The target is the regulatory protein RecX from Chloroflexota, or possibly one domain of it: MAEANHLEESLPEIIGRKNYVRAVVLAQKLGYPESEIRHMQELALKQMACDYRNGFAVRNLAREWGFSKADLENVLMTALGEYENVSDKKRLRQCYDVKTGKYLTLLQWVKQFLSA

The starting binder is a nanobody, numbered sequentially rather than by an antibody scheme: QVQLQESGGGLVQPGGSLRLSCAASGLSIRDTESSWYRQAPGKERELVATTLPFRGYKQYADSVKGRFTISRDNAKNTVSLQMNSLKPEDTAVYYCNLKDLSLPDGDDYWGQGTQVTVSS

A model of the two together, with the target as the first chain:
Amino acid sequence: MAEANHLEESLPEIIGRKNYVRAVVLAQKLGYPESEIRHMQELALKQMACDYRNGFAVRNLAREWGFSKADLENVLMTALGEYENVSDKKRLRQCYDVKTGKYLTLLQWVKQFLSA
Amino acid sequence: QVQLQESGGGLVQPGGSLRLSCAASGLSIRDTESSWYRQAPGKERELVATTLPFRGYKQYADSVKGRFTISRDNAKNTVSLQMNSLKPEDTAVYYCNLKDLSLPDGDDYWGQGTQVTVSS
């Protein structure tokens, strides 16, 4: 059995760790269909925005992967819809936002991010 | 709220086939790791099949390989398990499980189960 995670880690193992940026890189090397690579890129963008509130990462990855402003907006608005159907704890969680100096819910953060 | 509804269970003779279906509401299966588990009387719940939304990646318990096929239909928001060449040992309650890939602490969601009985 292969034991080296760094060099021989399988795509399912990488996805299991929710390392979607690395999953995109591996899927590209393995020649996955573009639609599936796009799907992993969307998961990465959702993660960086919704879990980490990392606007810098979102903009850089979106640019690198060729997401238009409309594409990115659709990804993030879809993610908001999904959050409305999960626990209130995540939907209503407020996190400090350095740009505005305020604590924002996910909805507020996404709207502010997209308006910039 | 998320709800999973299994269907397609029933009584079947050895060698027969059944197709289980799991309809999800409140959650898109597109971003899920989708699985079927089963629990026979007096036994622990065990993984039967699992799939990711990428390249049709699928894993099966050794006892069902070549006989069972897990599939997904994003348009109908359903996960299915085609069970062929059924054996008495496949008798169990079968549960649908979805794990949300888009959340860091993603909850597992479970259906109520559907009974599969293989007997003459």

The site is mostly helical. The binder's CDR1 places R30 and D31 against target H39, with salt bridges to target E42 and K46, respectively. In CDR2, L52 and Y57 rest on target P12, while F54 lies among target I15, H39, M40 and L43. CDR3 forms backbone hydrogen bonds to target K18 and Y20 and reaches target D51 and Y83.

All structures and binding changes here are computed by a model, not measured. Each mutant makes one replacement in the running best, which is initially the starting binder.

How does F54→R in CDR2 affect the predicted favourability of binding?

Result: It goes down. The phenylalanine lies against target I15, H39, M40 and L43, and with arginine the model finds no reliable binding arrangement. A charged side chain probably suits this largely hydrophobic patch poorly. F54 stays.

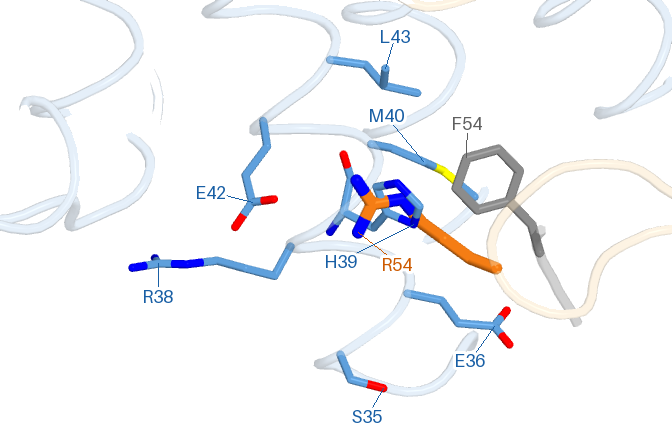
F54→R overlaid on the earlier pose near target H39, M40 and L43, with the old side chain gray, the new one orange and target residues blue. These views use one predicted model apiece and draw its polar contacts as dashes; the text counts only contacts that most of the models share.

Does the D105→N mutant in CDR3 gain or lose predicted affinity compared with the running best?

Result: Neither; predicted affinity is about the same. The aspartate only grazes target K90, while the similarly sized but uncharged asparagine rests against target K18. The negative charge seems to contribute little, and the replacement is not kept.

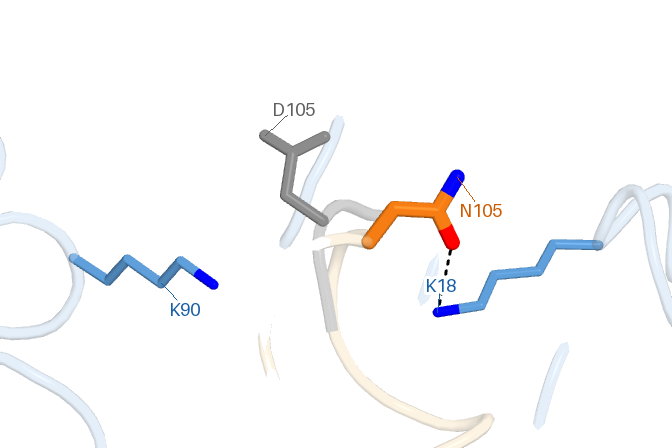
D105→N with target K18 and K90.

Is D100→F in CDR3 predicted to be beneficial, detrimental or neutral?

Result: Beneficial, and this mutant becomes the running best. The aspartate's backbone hydrogen bond to target K18 is lost, and the phenylalanine merely brushes target K18 and E82. More happens around it. Binder L101 takes up a backbone hydrogen bond to K18 and shifts from target I15 to L43, which binder D31 and F54 cease to contact. Binder P104 gains contact with target R91. The benefit may come from this resettling of the loop, or from removing a negative charge near target E82.

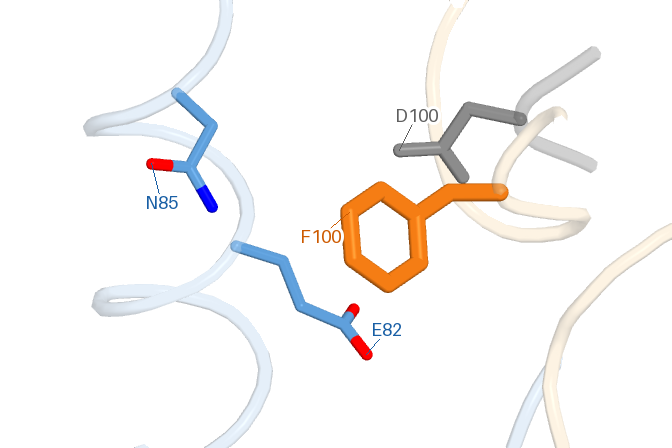
D100→F with target E82 and N85.

What does Y57→K in CDR2 do to the predicted favourability of binding?

Result: It goes down sharply. The tyrosine sits against target P12, whereas the lysine mutant cannot be placed on the target with confidence. Aromatic rings stack well on proline, and a flexible, charged chain is probably a poor substitute. Y57 stays.

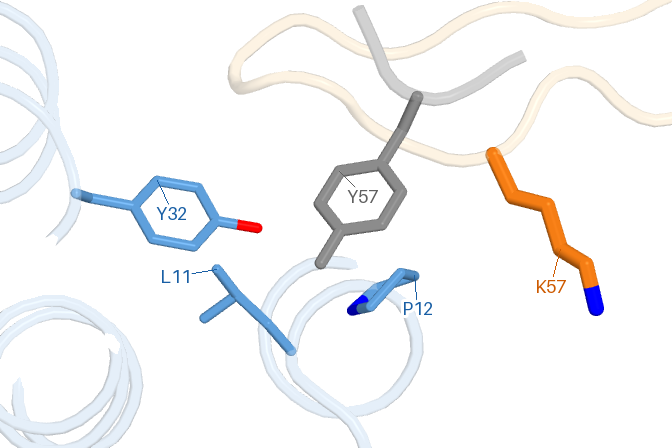
Y57→K with target L11, P12 and Y32.

Is the P104→R mutant in CDR3 expected to gain or lose affinity?

Result: Neither; predicted affinity is essentially conserved. The proline rests on target R91. Arginine instead lies against target Y52 and hydrogen-bonds to it, while binder F100 gains a backbone hydrogen bond to target K18. The new contacts apparently only make up for what the proline provides, so P104 remains.

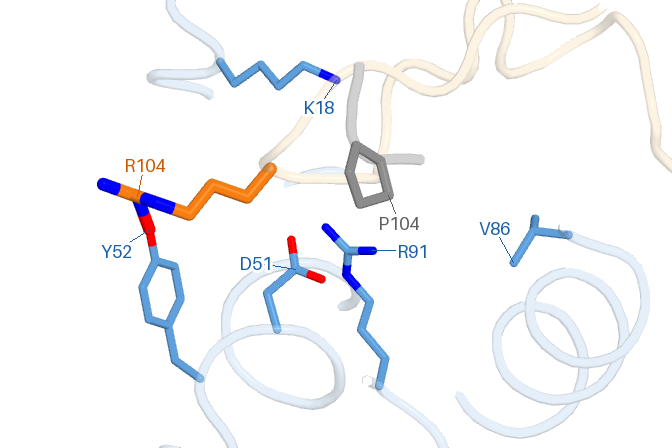
P104→R with target D51, Y52 and R91.

Which label fits the prediction for D105→A in CDR3: beneficial, detrimental or neutral?

Result: Neutral. In the running best, the aspartate only skims target K18, and alanine does the same. Together with the asparagine mutant, this suggests that the side chain carries little of the interface. D105 is retained.

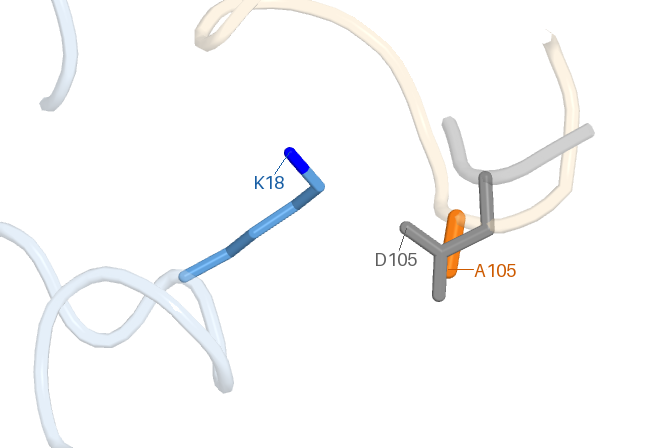
D105→A with target K18.

How is the modelled favourability of binding affected by R30→L in CDR1?

Result: It is largely unaffected. Arginine lies against target H39 and forms a salt bridge with target E42. Leucine gives up the bridge and makes only glancing contact with H39. The ion pair therefore seems dispensable, perhaps because water competes for both charges. The running best keeps R30.

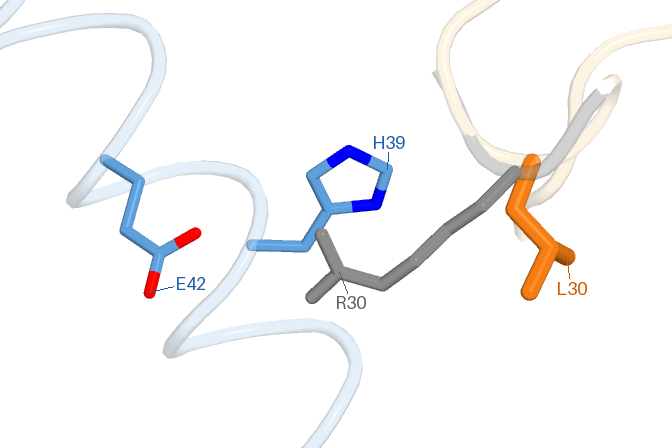
R30→L with target H39 and E42.

Compared with the running best, does L103→D in CDR3 gain or lose predicted affinity?

Result: It loses predicted affinity. Leucine nestles against target Y83 and V86, with a backbone hydrogen bond to target K18. Aspartate trades these for a salt bridge with target K90. Elsewhere, binder P104 moves from target R91 to D51, and binder F54 from target E36 to L43. The ion pair apparently cannot repay the lost nonpolar contact and backbone bond, so L103 stays.

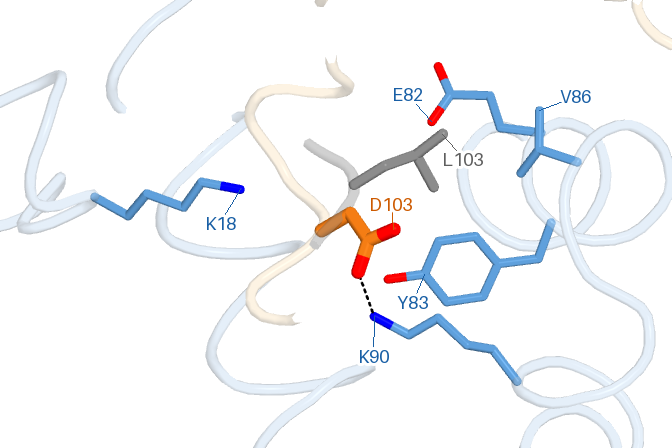
L103→D with target K18, Y83, V86 and K90.

Does the model make R30→T in CDR1 beneficial, detrimental or neutral?

Result: Detrimental. Threonine loses the salt bridge with target E42 and hardly reaches target H39. Leucine gives up the same contacts without a penalty, so they do not explain the difference. Threonine's shorter, β-branched side chain may suit the loop less well. R30 stays.

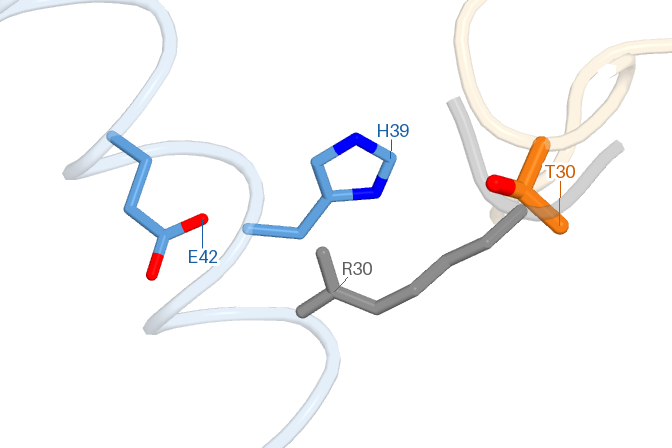
R30→T with target H39 and E42.

How does the predicted favourability of binding respond to D31→H in CDR1?

Result: It falls steeply. The aspartate touches and hydrogen-bonds to target H39 and forms a salt bridge with target K46, although it also sits near the like charge of target E82. With histidine, no dependable complex emerges. A bulkier, mostly neutral ring cannot replace the ion pair with K46, which may account for the drop. D31 stays.

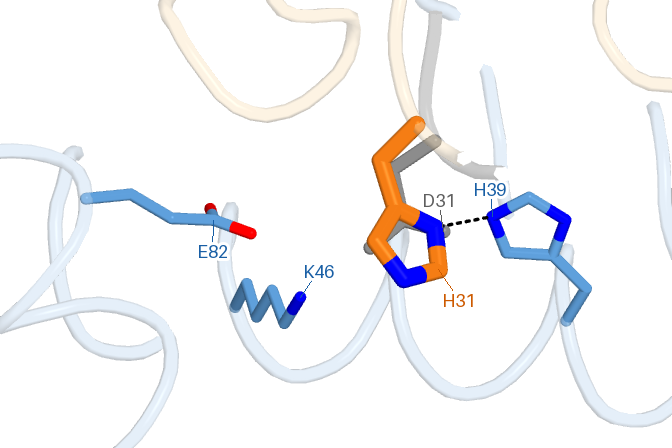
D31→H with target H39, K46 and E82.

Does the D107→Y mutant in CDR3 gain or lose affinity in the model?

Result: Neither; modelled affinity changes little. The aspartate contacts target V86. Tyrosine keeps that contact, reaches target D88 and hydrogen-bonds to it, and binder D105 gains a salt bridge with target K18. However, binder L103 leaves target V86 and binder P104 leaves target R91. The gains and losses seem to cancel, and D107 is retained.

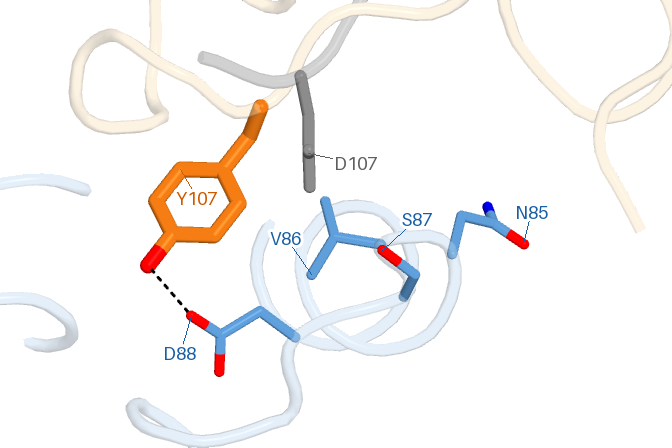
D107→Y with target V86, S87 and D88.

Is the predicted effect of L101→F in CDR3 beneficial, detrimental or neutral?

Result: Strongly detrimental. Leucine fits against target L43 while its backbone hydrogen-bonds to target K18 and Y20. The phenylalanine mutant has no trustworthy modelled arrangement. Both residues are hydrophobic, so shape is the likely problem: the larger, rigid ring may push the backbone away from its partners. L101 stays.

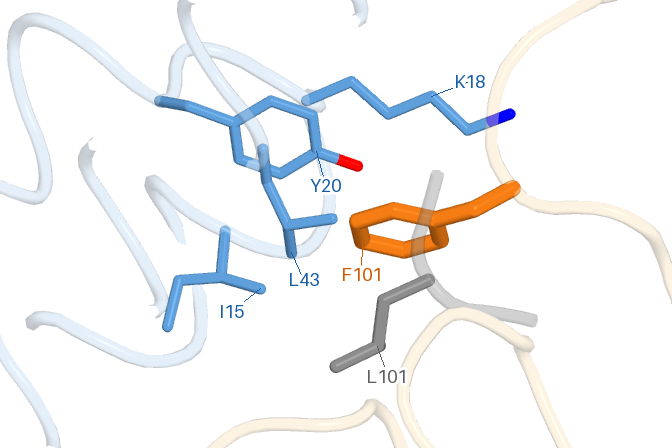
L101→F with target I15, K18, Y20 and L43.

How is the computed favourability of binding affected by S102→D in CDR3?

Result: It stays about level. Serine hydrogen-bonds to target E82. Aspartate instead forms a salt bridge with target K46, a hydrogen bond to target Y83 and a backbone hydrogen bond to target R91, and binder D31 regains contact with target L43. The new charge also lies close to E82, however, and repulsion plus the cost of shedding water may offset the gains. The replacement is not kept.

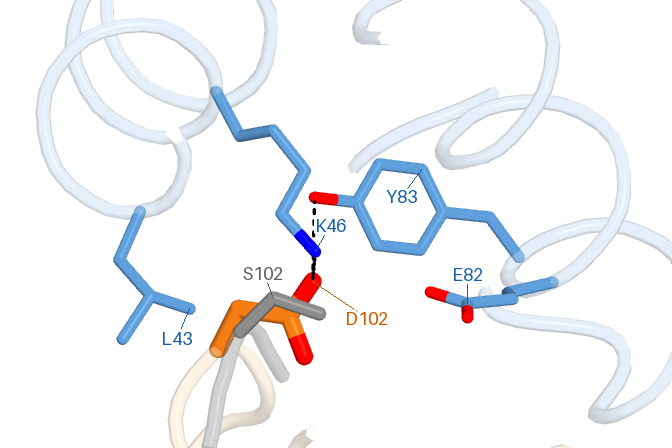
S102→D with target K46, E82 and Y83.

Is P104→K in CDR3 predicted to gain or lose affinity against the running best?

Result: Neither; predicted affinity holds roughly steady. Like arginine, lysine exchanges the proline's contact with target R91 for packing and a hydrogen bond with target Y52. Binder F100 again gains a backbone hydrogen bond to target K18. This position seems to tolerate a long, basic side chain without profiting from it, and P104 remains.

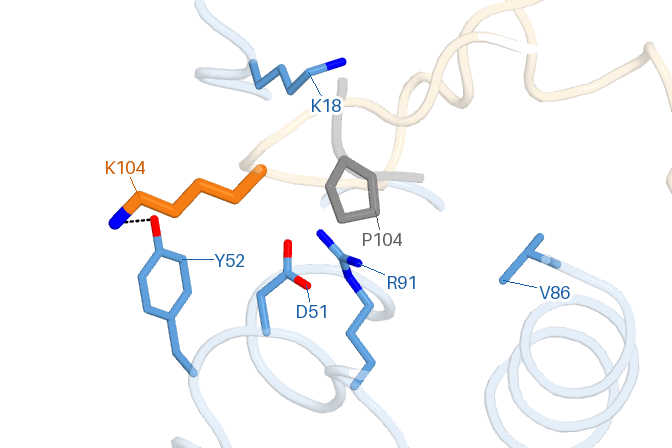
P104→K with target D51, Y52 and R91.

Which label does the model give F54→M in CDR2: beneficial, detrimental or neutral?

Result: Strongly detrimental. In the running best, the ring contacts target I15, E36, H39 and M40. With methionine, the model cannot settle on a convincing complex. Since both a charged chain and a flexible nonpolar one fare poorly here, the patch probably needs the broad, flat shape of the ring. F54 stays.

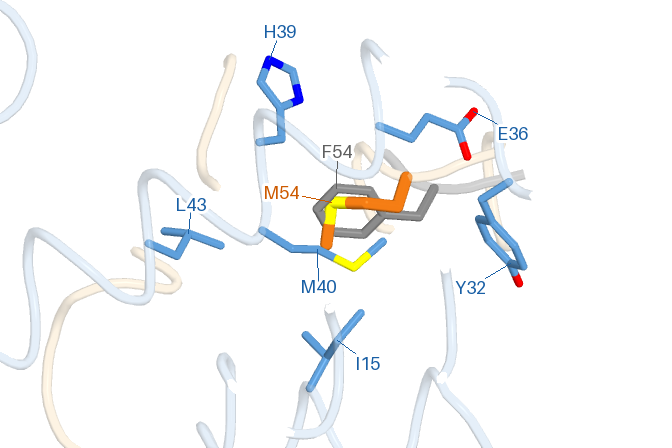
F54→M with target I15, E36, H39 and M40.

What does S102→L in CDR3 do to the predicted favourability of binding?

Result: It goes up greatly, and this mutant becomes the running best. Leucine gives up serine's hydrogen bond to target E82, packs among target L43, K46, Q47 and Y83, and forms a backbone hydrogen bond to target K18. Elsewhere, binder V2 in the framework meets target V86, binder L27 contacts target E82, and binder S28 makes a backbone hydrogen bond to E82. Binder D31 loses its hydrogen bond to target H39, and binder L103 leaves V86.

Leucine probably fills a hollow that serine leaves open. Even lysine and glutamine offer nonpolar stems to pack against, which may be why leucine gains where aspartate's polar contacts do not.

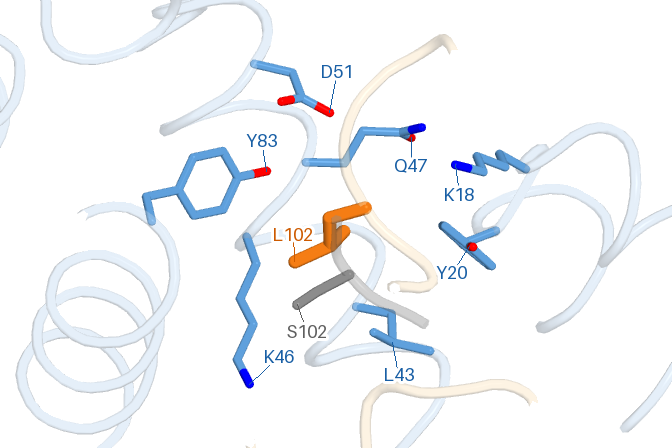
S102→L with target L43, K46, Q47 and Y83.

Does the L103→F mutant in CDR3 gain or lose predicted affinity?

Result: It loses predicted affinity. Leucine now rests against target Y83, D88 and R91, with backbone hydrogen bonds to target K18 and D51. Phenylalanine touches the same side chains but loses those bonds, and binder D107 loses its hydrogen bond to the backbone of target S87. The ring probably displaces the loop. Both replacements at this position break the backbone link to K18, and L103 stays.

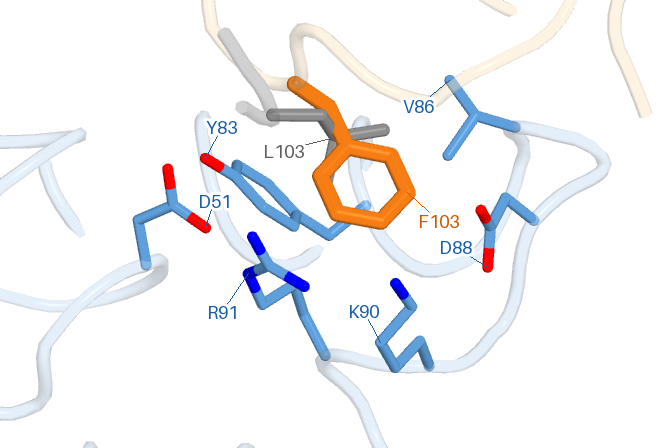
L103→F with target D51, Y83, D88 and R91.

Is R55→L in CDR2 expected to be beneficial, detrimental or neutral?

Result: Neutral. Arginine rests on target P33, whereas leucine settles among target L11, P12, I15, Y32 and M40; both form a backbone hydrogen bond to target E36. Binder Y109 gains a hydrogen bond to target S87, but binder D107 loses its bond to that residue's backbone, and binder L52 leaves target P12. The extra nonpolar contact may partly just replace that of L52. R55 is retained.

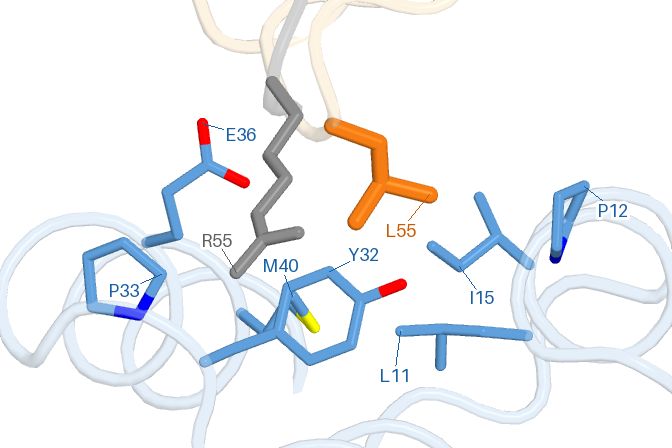
R55→L with target L11, P12, I15, Y32 and M40.

The best design overall carries D100→F and S102→L. Its interface is modelled with confidence, and its predicted binding is far better than that of the starting binder: QVQLQESGGGLVQPGGSLRLSCAASGLSIRDTESSWYRQAPGKERELVATTLPFRGYKQYADSVKGRFTISRDNAKNTVSLQMNSLKPEDTAVYYCNLKFLLLPDGDDYWGQGTQVTVSS

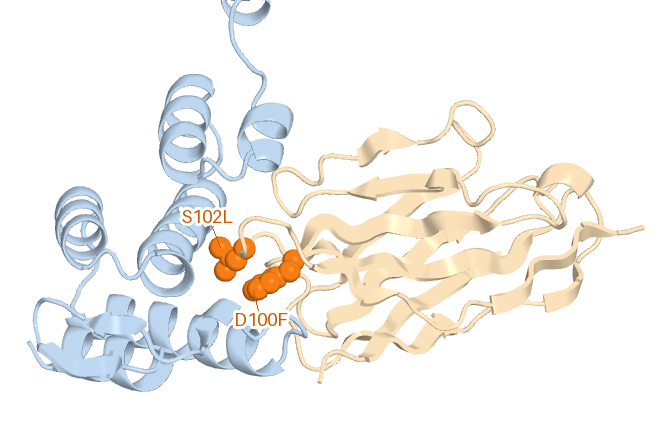
The final complex, with the target pale blue, the binder pale orange and the side chains that differ from the start as orange spheres.

The predictions favour a hydrophobic stretch in CDR3 whose backbone can hydrogen-bond to target K18, Y20 and D51. Binder position 100 does better with phenylalanine, which ends up against target E82, Y83 and V86. Positions 101 to 103 each do best with leucine among the residues tried, and L102 sits among target L43, K46, Q47 and Y83. In CDR2, the predictions favour aromatic rings: F54 on target I15, H39, M40 and L43, and Y57 on target P12. In CDR1, they favour keeping the acidic D31 opposite target K46.

Binder positions 55, 104, 105 and 107 accept the replacements tried without predicted gain, and position 30 accepts leucine but suffers with threonine. The predictions argue against flexible or charged chains in place of the CDR2 rings, histidine at 31, phenylalanine at 101 or 103, and aspartate at 103. On this target, they reward close nonpolar fit with intact backbone hydrogen bonds more than added salt bridges.